A glutamine sits in a loop just beyond a helix, its amide able both to donate and to accept hydrogen bonds, with hydrophobic side chains nearby. It belongs to our target, a helix-turn-helix domain-containing protein from Actinomycetes.

Target sequence: MTTATARGPLTQDELLALPAAVDVETAGRAFGIGRTTAYALVRTDQFPCKVIRAGRTVRVVTEDMLRVLAITPGNGDGAGSSHPTPPAENSSHHQR

The binder is an antibody Fv with a heavy chain (HC) and a light chain (LC), each numbered sequentially.

Starting design: VH: EVQLVESGAEVVKPGASVKMSCKASGYTFRLSAMHWIKQTPGQGLEWIGAIFVVDGETSYTQKFKVKATLTSDKSSSTAYMQLSSLTSEDSAVYFCARTPIPAALKMDYWGQGTSVTVSS VL: DIVMTQSPASLTVSLGQRATISCRASKSIYVEGVNFLHWYQQRPGQPPKLLIYLASNLESGVPARFNGSGSGTDFTLNIHPVEEEDAATYYCQHSYSSPHTFGSGTKLEIK

Computed backbone of the complex, before any changes:
């Protein structure tokens, strides 16, 4: 469909097209969680991947997000090892 | 469909070490955290710590930082806890419990428990 | 460490009545619309089972007679109507920060 991402998880192609840093809501969609929960996890330092704070702005590092999701951008391995597979339930604990 | 199967009961002597396992199936193990919880007879639940499978990072309750070591093996979908320098205070049932990513939400599936008895 | 205080330590409730169990956190576990509080049931001889997550969300497969409420530091688990199978120990737990401590438990007996 046009965008799998309006209210659902991001596809692998969509994840690979993300800019180097994304907002919290977009990162939440990669993990299959809503904006409210994603922001609460950021505020408690429990988001599943690296977060950058610059003043009042909070961004999630796309490269780290792809690492956590096991998505490999276009290397020599024949890429596309899987479509983005947000966990069926994004409840994993990360203390960072 | 999600299952966590823990290793069998252990009877050990004081001063020994024990390493127990929690084998996971029915979900993507890499994208989860495994928690370990102690329950002594007649007592409540004590959170020991958790391991984030993706990178092996661990977090512990302070009292268990020396006592317990958490590891995991992605290839076998198995989490491990080693308890060292055992005393009678370590006799308990030990549960593993998973959280999907993000780990802060809930521990939705639990293993059946591993009984450890430390006797002289 | 955040201390989770449950009350009462035990209660006995008649079949069909309401059981009310309280849990208080030593500091607020509310952030951005989310309460990092969970409830578990442990029947004798069984592992704990998740009932309610994030204070008020019923886990799949859990009967609607279980209801969680509260925010900030004060939380309540209600069971109504109480059934025989509800005889168990109930634990609250926070996941706000490490360590993810449990409450001391509340034993529910059915008379």
């Amino acid at each position: 469909m046009t965008t799998a991402t309006a209210r659902g998880p991001l596809t692998q192609d969509e994840l690979l097209a993300l800019p180097a840093a994304v907002d919290v809501e977009t990162a939440g969609r990669a993990f299959g969680i809503g904006r409210t929960t994603a922001y609460a996890l950021v505020r408690t330092d429990q988001f599943p991947c690296k977060v950058i704070r610059a003043g009042r702005t909070v961004r999630v590092v796309t490269e780290d997000m792809l690492r956590v999701l096991a998505i490999t951008p276009g290397n020599g391995d024949g890429a596309g090892s899987s479509h983005p597979t947000p966990p069926a339930e994004n409840s994993s604990h990360h203390q960072r | 469909e999600v299952q966590l199967v823990e290793s069998g009961a252990e009877v050990v002597k004081p001063g020994a070490s024990v390493k127990m396992s929690c084998k996971a199936s029915g979900y993507t193990f890499r994208l989860s955290a495994m928690h370990w919880i102690k329950q002594t007879p007649g007592q409540g639940l004590e959170w020991i710590g958790a391991i984030f499978v993706v990178d092996g990072e661990t977090s512990y309750t302070q009292k268990f930082k020396v006592k317990a070591t958490l590891t995991s093996d992605k290839s076998s979908s198995t989490a491990y806890m080693q308890l060292s320098s055992l005393t009678s205070e370590d006799s308990a049932v030990y549960f593993c419990a998973r959280t999907p990513i993000p780990a802060a939400l809930k521990m939705d599936y639990w293993g059946q428990g591993t009984s450890v008895t430390v006797s002289s | 460490d955040i201390v989770m205080t449950q009350s009462p330590a035990s209660l006995t409730v008649s079949l069909g009545q309401r059981a009310t169990i309280s849990c208080r956190a030593s500091k607020s576990i509310y952030v951005e619309g989310v309460n990092f509080l969970h409830w578990y049931q442990q029947r004798p001889g069984q592992p704990p089972k998740l009932l309610i997550y994030l204070a008020s969300n019923l886990e799949s497969g859990v009967p609607a007679r279980f209801n969680g409420s509260g925010s900030g530091t004060d939380f309540t688990l209600n069971i109504h109507p109480v059934e025989e199978e509800d005889a168990a120990t109930y634990y609250c737990q926070h996941s706000y920060s490490s360590p993810h401590t449990f409450g001391s438990g509340t034993k529910l007996e059915i008379k």

All structures and binding effects here come from computation, and none was measured.

At the outset, the LC lies along the target helix carrying T36, A40, L41, R43 and T44. LC E32 forms a salt bridge with R43, and the backbones of LC S95 and Y96 hydrogen-bond to that glutamine, Q46. HC I101 and P102 cover the target's F31, I33 and P48, while HC R30 hydrogen-bonds to the backbone of its R67 and V68. Each mutant is compared with the running best, initially this design.

What does HC L105->S do in CDR-H3? Predicted binding is sharply reduced. The leucine has no consistent contact with the target, yet with serine the complex can no longer be modelled reliably. Direct contacts do not explain this, though the residue may help shape its loop.

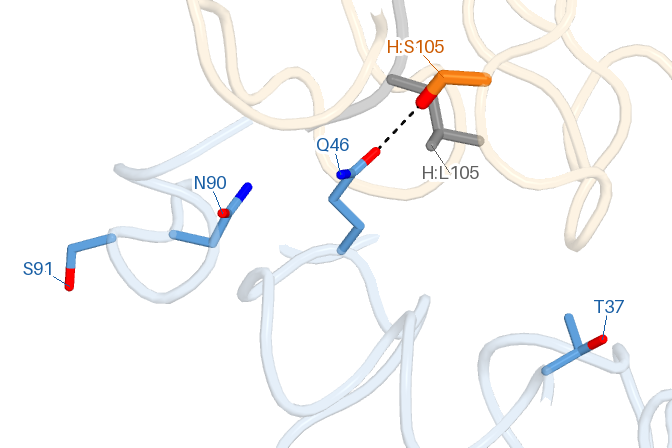
HC L105->S near target T37 and Q46, with the old side chain in gray, the new one in orange and target residues in blue. Dashes in these pictures mark polar contacts in a single prediction; a bond that most other predictions lack is treated as absent in the text.

How does HC R30->N fare in CDR-H1? The mutant is predicted to bind more weakly. Arginine reaches the backbone of the target's R67 and V68 and rests against A70, whereas asparagine only grazes S82. The binder moves, and LC F36 loses target T44. Asparagine can donate hydrogen bonds too, but it is probably too short to make these.

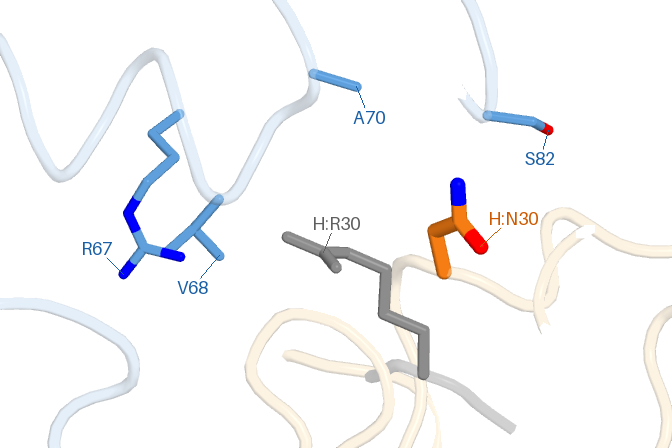
HC R30->N with target R67, V68, A70 and S82.

What if HC F52->Y in CDR-H2 comes together with LC S95->F in CDR-L3? The modelled interface deteriorates. The HC phenylalanine lies against H94 and Q95 in the target's tail, but tyrosine finds no lasting partner. LC position 95 keeps its hydrogen bond to target Q46, which needs only the backbone. The binder repositions and HC P102 leaves target I33, and either mutation could be responsible.

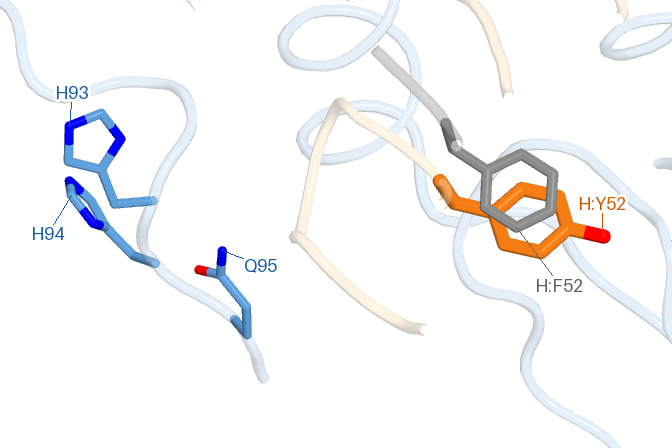
HC F52->Y with target H93, H94 and Q95.

Where do HC I101->H in CDR-H3 and LC E32->F in CDR-L1 take us? Predicted binding falls steeply, and no dependable arrangement of the complex emerges. A polar ring replaces the isoleucine that covers target F31 and P48, while phenylalanine cannot supply the charge that pairs with target R43. Both are plausible costs, and this mutant cannot separate them.

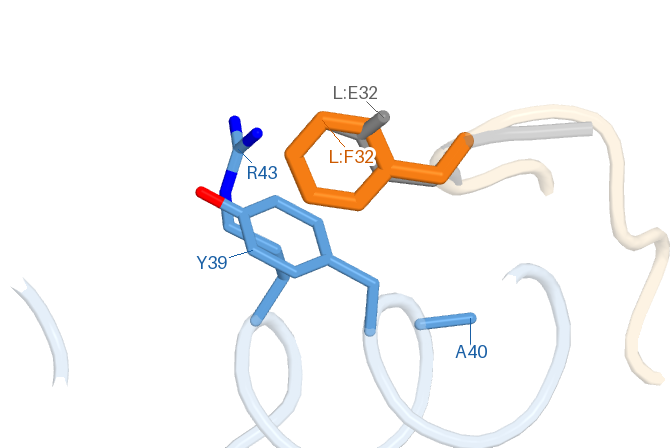
LC E32->F, laid onto the earlier design's pose, with target Y39, A40 and R43.

And HC V54->I in CDR-H2 combined with HC L105->P? This pair is predicted to bind more weakly. Valine sits against the target's V68, but isoleucine only brushes R67 as the binder settles differently. Proline does gain a contact with target L41. It also constrains the loop's backbone, so the loss could come from either position.

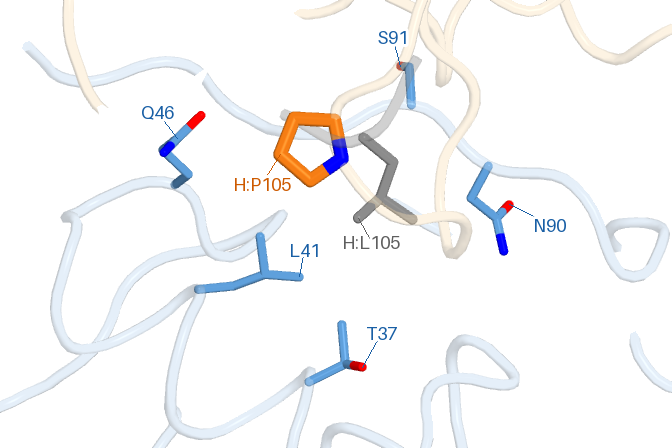
HC L105->P with target T37, L41 and Q46.

What comes of introducing two arginines, HC F52->R and LC H100->R in CDR-L3? Predicted binding is essentially unchanged, and the mutations are not kept. The binder shifts, and HC position 52 gives up target H94 and Q95. At LC position 100, a faint touch on target Q46 and Q95 becomes a hydrogen bond to Q46. Gain and loss may cancel, or both may matter little.

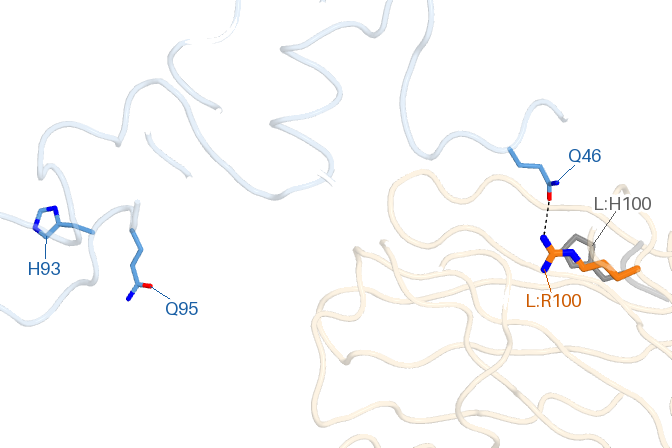
LC H100->R with target Q46, H93 and Q95.

What happens with HC A33->Y in CDR-H1? The modelled interface improves, and this mutant becomes the running best. Alanine makes no regular contact, and even tyrosine only skims the target's Q46 and P48. However, the binder adjusts its position and LC H100 gains a hydrogen bond to Q46. The ring may therefore act indirectly, by changing how the antibody sits around that loop.

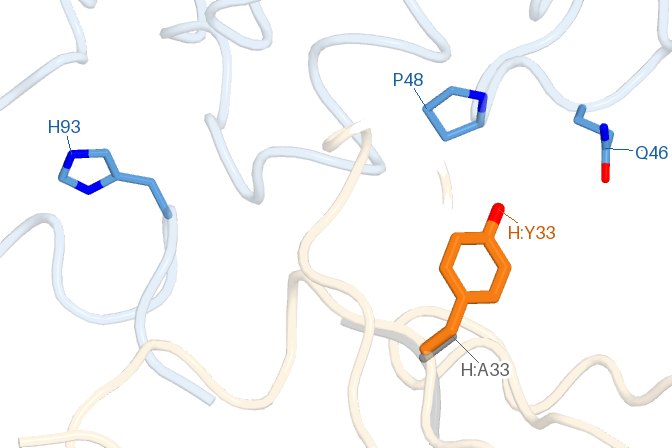
HC A33->Y with target Q46, P48 and H93.

With that tyrosine in place, what does LC V34->W do in CDR-L1? Predicted binding is greatly reduced, and the model finds no trustworthy placement for the binder. Valine fits against T36 and A40 on the target helix. These small side chains let a partner come close, so tryptophan probably needs more room than there is.

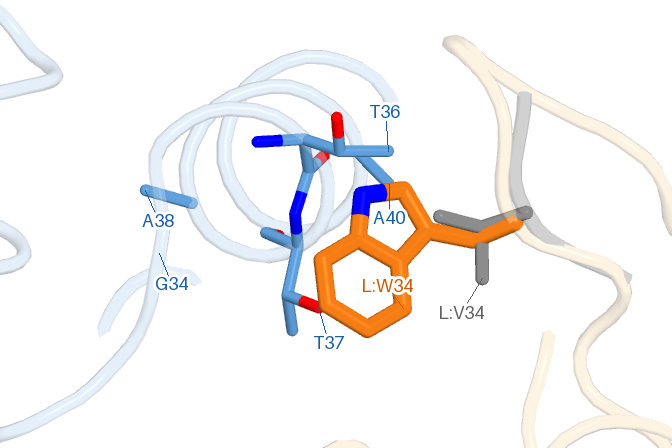
LC V34->W, laid onto the earlier design's pose, with target T36, T37 and A40.

How about HC L105->R? The mutant is predicted to bind more weakly. In the running best, this leucine now contacts target L41 and Q46. Arginine stays against Q46 and adds a hydrogen bond to it, but loses L41 as the binder moves. A long, charged side chain may suit this partly hydrophobic spot poorly, even with the extra bond.

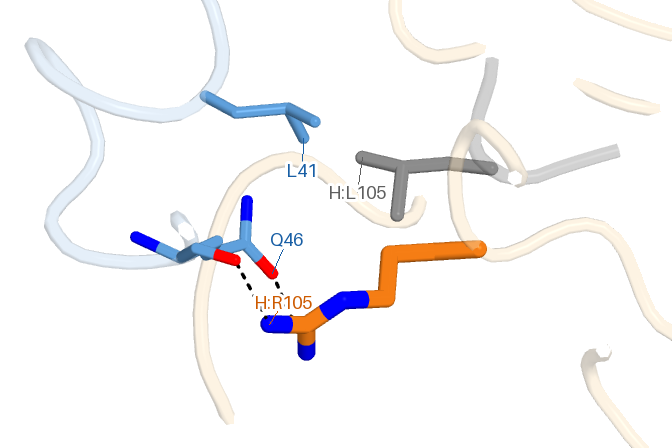
HC L105->R with target L41 and Q46.

What follows from HC P102->F in CDR-H3 together with LC F36->V in CDR-L1? The modelled interface deteriorates badly, leaving no credible bound arrangement. The proline nestles among target F31, I33 and P48, and the LC phenylalanine spans target A40, L41 and T44. The pair may crowd the first patch, leave a gap at the second, or both.

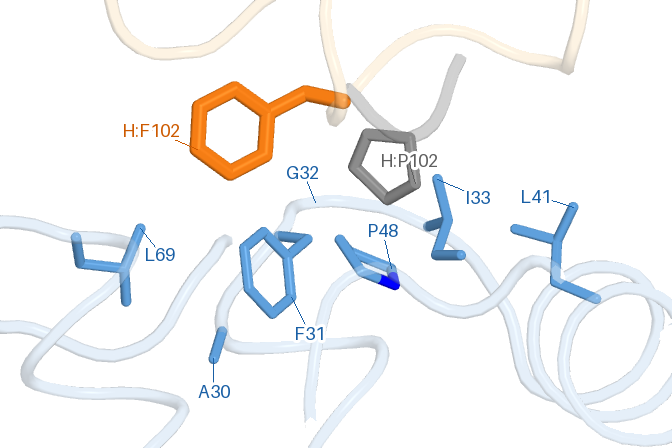
HC P102->F, laid onto the earlier design's pose, with target F31, G32, I33 and P48.

What is the effect of exchanging one hydrophobic residue for another, with HC V54->L and HC I101->M? Predicted binding is much reduced. Leucine keeps the contact with target V68, while methionine lies against target P48 instead of F31. Elsewhere, hydrogen bonds disappear between HC R30 and target R67, and between LC H100 and target Q46. Side-chain shape seems to matter beyond hydrophobicity, although we cannot tell at which position.

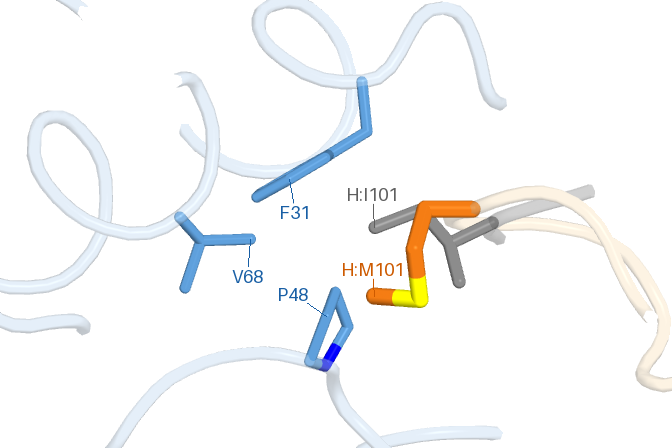
HC I101->M with target F31, P48 and V68.

What does HC P102->S do on its own? This mutant is predicted to bind more tightly and takes over as the running best. Proline's contacts with target F31, I33 and P48 give way to serine lying against G32, and the binder resettles. The contacts alone do not explain the gain. Perhaps a small residue without proline's ring lets the loop fit better beside the target's glycine.

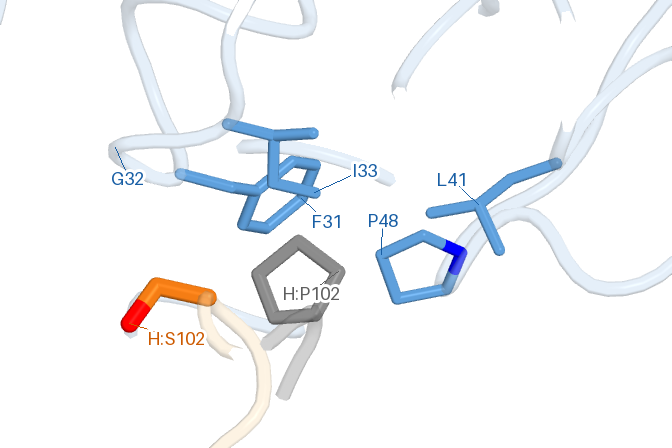
HC P102->S with target F31, G32, I33 and P48.

What about HC L105->T alongside LC L54->Y in CDR-L2? Predicted binding is improved, and both mutations join the running best. Threonine only lightly meets target L41 and Q46, where leucine sat firmly, but neighbouring HC A104 now contacts L41, and HC R30 regains target A70. The LC tyrosine turns a glancing contact with target T37 into real packing, plausibly through its broader face. Neither mutation is tested alone, so the credit stays with the pair.

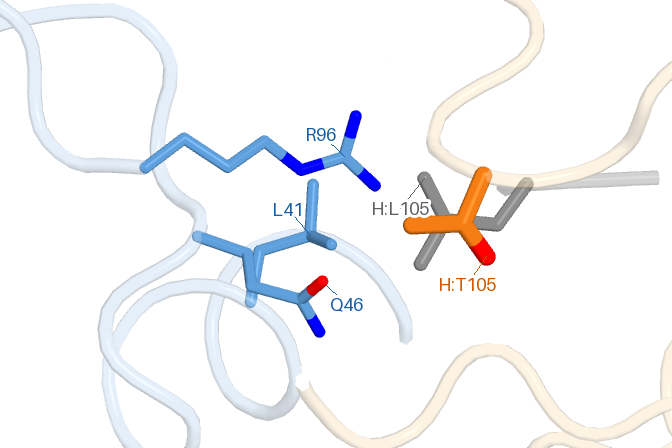
HC L105->T with target L41, Q46 and R96.

How does the neighbouring mutation, HC A104->Q, turn out? The modelled interface deteriorates. Glutamine touches target L41 just as alanine does, while the binder shifts and HC L31 picks up target L69. These contacts give no clear reason for the loss, though a longer, polar side chain may be awkward against a leucine.

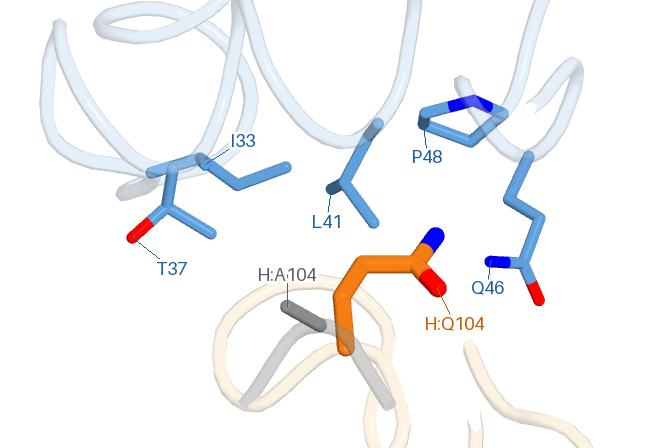
HC A104->Q with target I33, T37, L41 and Q46.

What if two CDR-H3 residues are trimmed, through HC I101->V and HC S102->G? Weaker binding is predicted. Valine retains target F31 and P48, but glycine trades serine's contact with G32 for faint ones with F31, G32 and I33. As the binder moves, HC A104 loses target L41 and LC H100 loses its hydrogen bond to target Q46. Glycine may loosen the loop too much, although valine could also contribute.

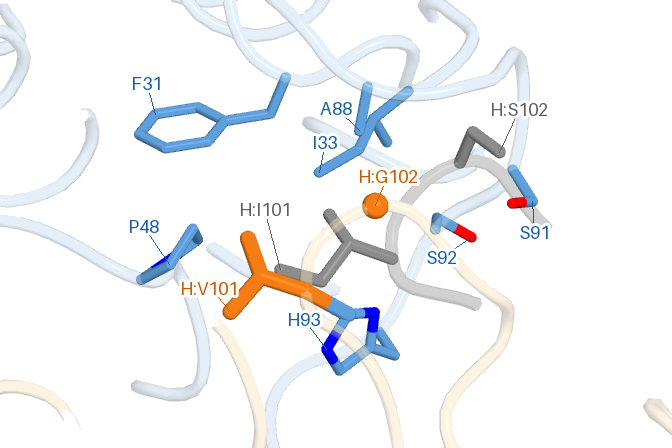
HC I101->V and HC S102->G with target F31, I33 and P48.

And what does LC Y96->T do in CDR-L3? Predicted binding stays about level, so the running best stands. Threonine preserves the backbone hydrogen bond to target Q46 but loses the ring's contact with T44. With the binder repositioned, LC V31 takes up T44 and lets go of target A40. The ring appears dispensable, perhaps because a neighbour can cover for it.

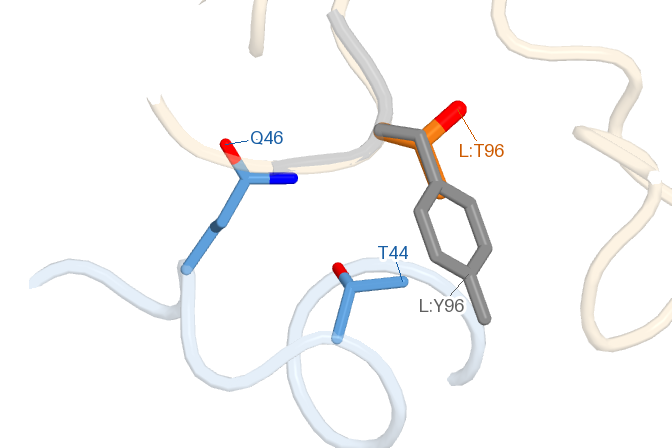
LC Y96->T with target T44 and Q46.

The best design overall carries HC A33->Y, HC P102->S, HC L105->T and LC L54->Y. It is predicted to bind far more tightly than the starting design, and its interface is modelled with confidence.

Final design: VH: EVQLVESGAEVVKPGASVKMSCKASGYTFRLSYMHWIKQTPGQGLEWIGAIFVVDGETSYTQKFKVKATLTSDKSSSTAYMQLSSLTSEDSAVYFCARTPISAATKMDYWGQGTSVTVSS VL: DIVMTQSPASLTVSLGQRATISCRASKSIYVEGVNFLHWYQQRPGQPPKLLIYYASNLESGVPARFNGSGSGTDFTLNIHPVEEEDAATYYCQHSYSSPHTFGSGTKLEIK

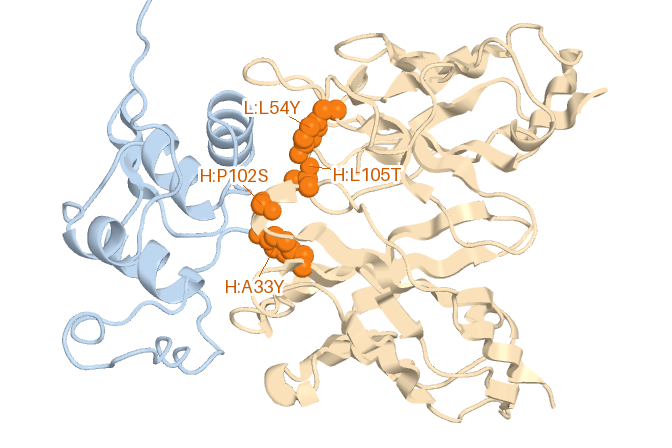
The whole final complex, with the target in pale blue, the binder in pale orange and side chains that differ from the start as orange spheres.

So what does this target want from a binder? Along its helix from T36 to T44, the predictions favor a compact valine at LC 34, aromatic rings at LC 36 and 54, and an acidic LC E32 opposite R43, although only the valine is tested alone. Target Q46 takes hydrogen bonds from LC H100 and the backbones of LC 95 and 96, with HC Y33 close by.

In CDR-H3, the predictions favor isoleucine at 101 against target F31 and P48, serine at 102 beside G32, and alanine at 104 against L41. Threonine works at HC 105 in the company of LC Y54. Around target R67 and V68, the best design uses the long reach of HC R30, hydrophobic HC L31 and V54, and a salt bridge from HC D55 to R67.

The predictions argue against tryptophan at LC 34, asparagine at HC 30, glutamine at HC 104, and serine or arginine at HC 105. They also caution against judging a mutation by one new contact, since a gain at one position can come with losses across the interface.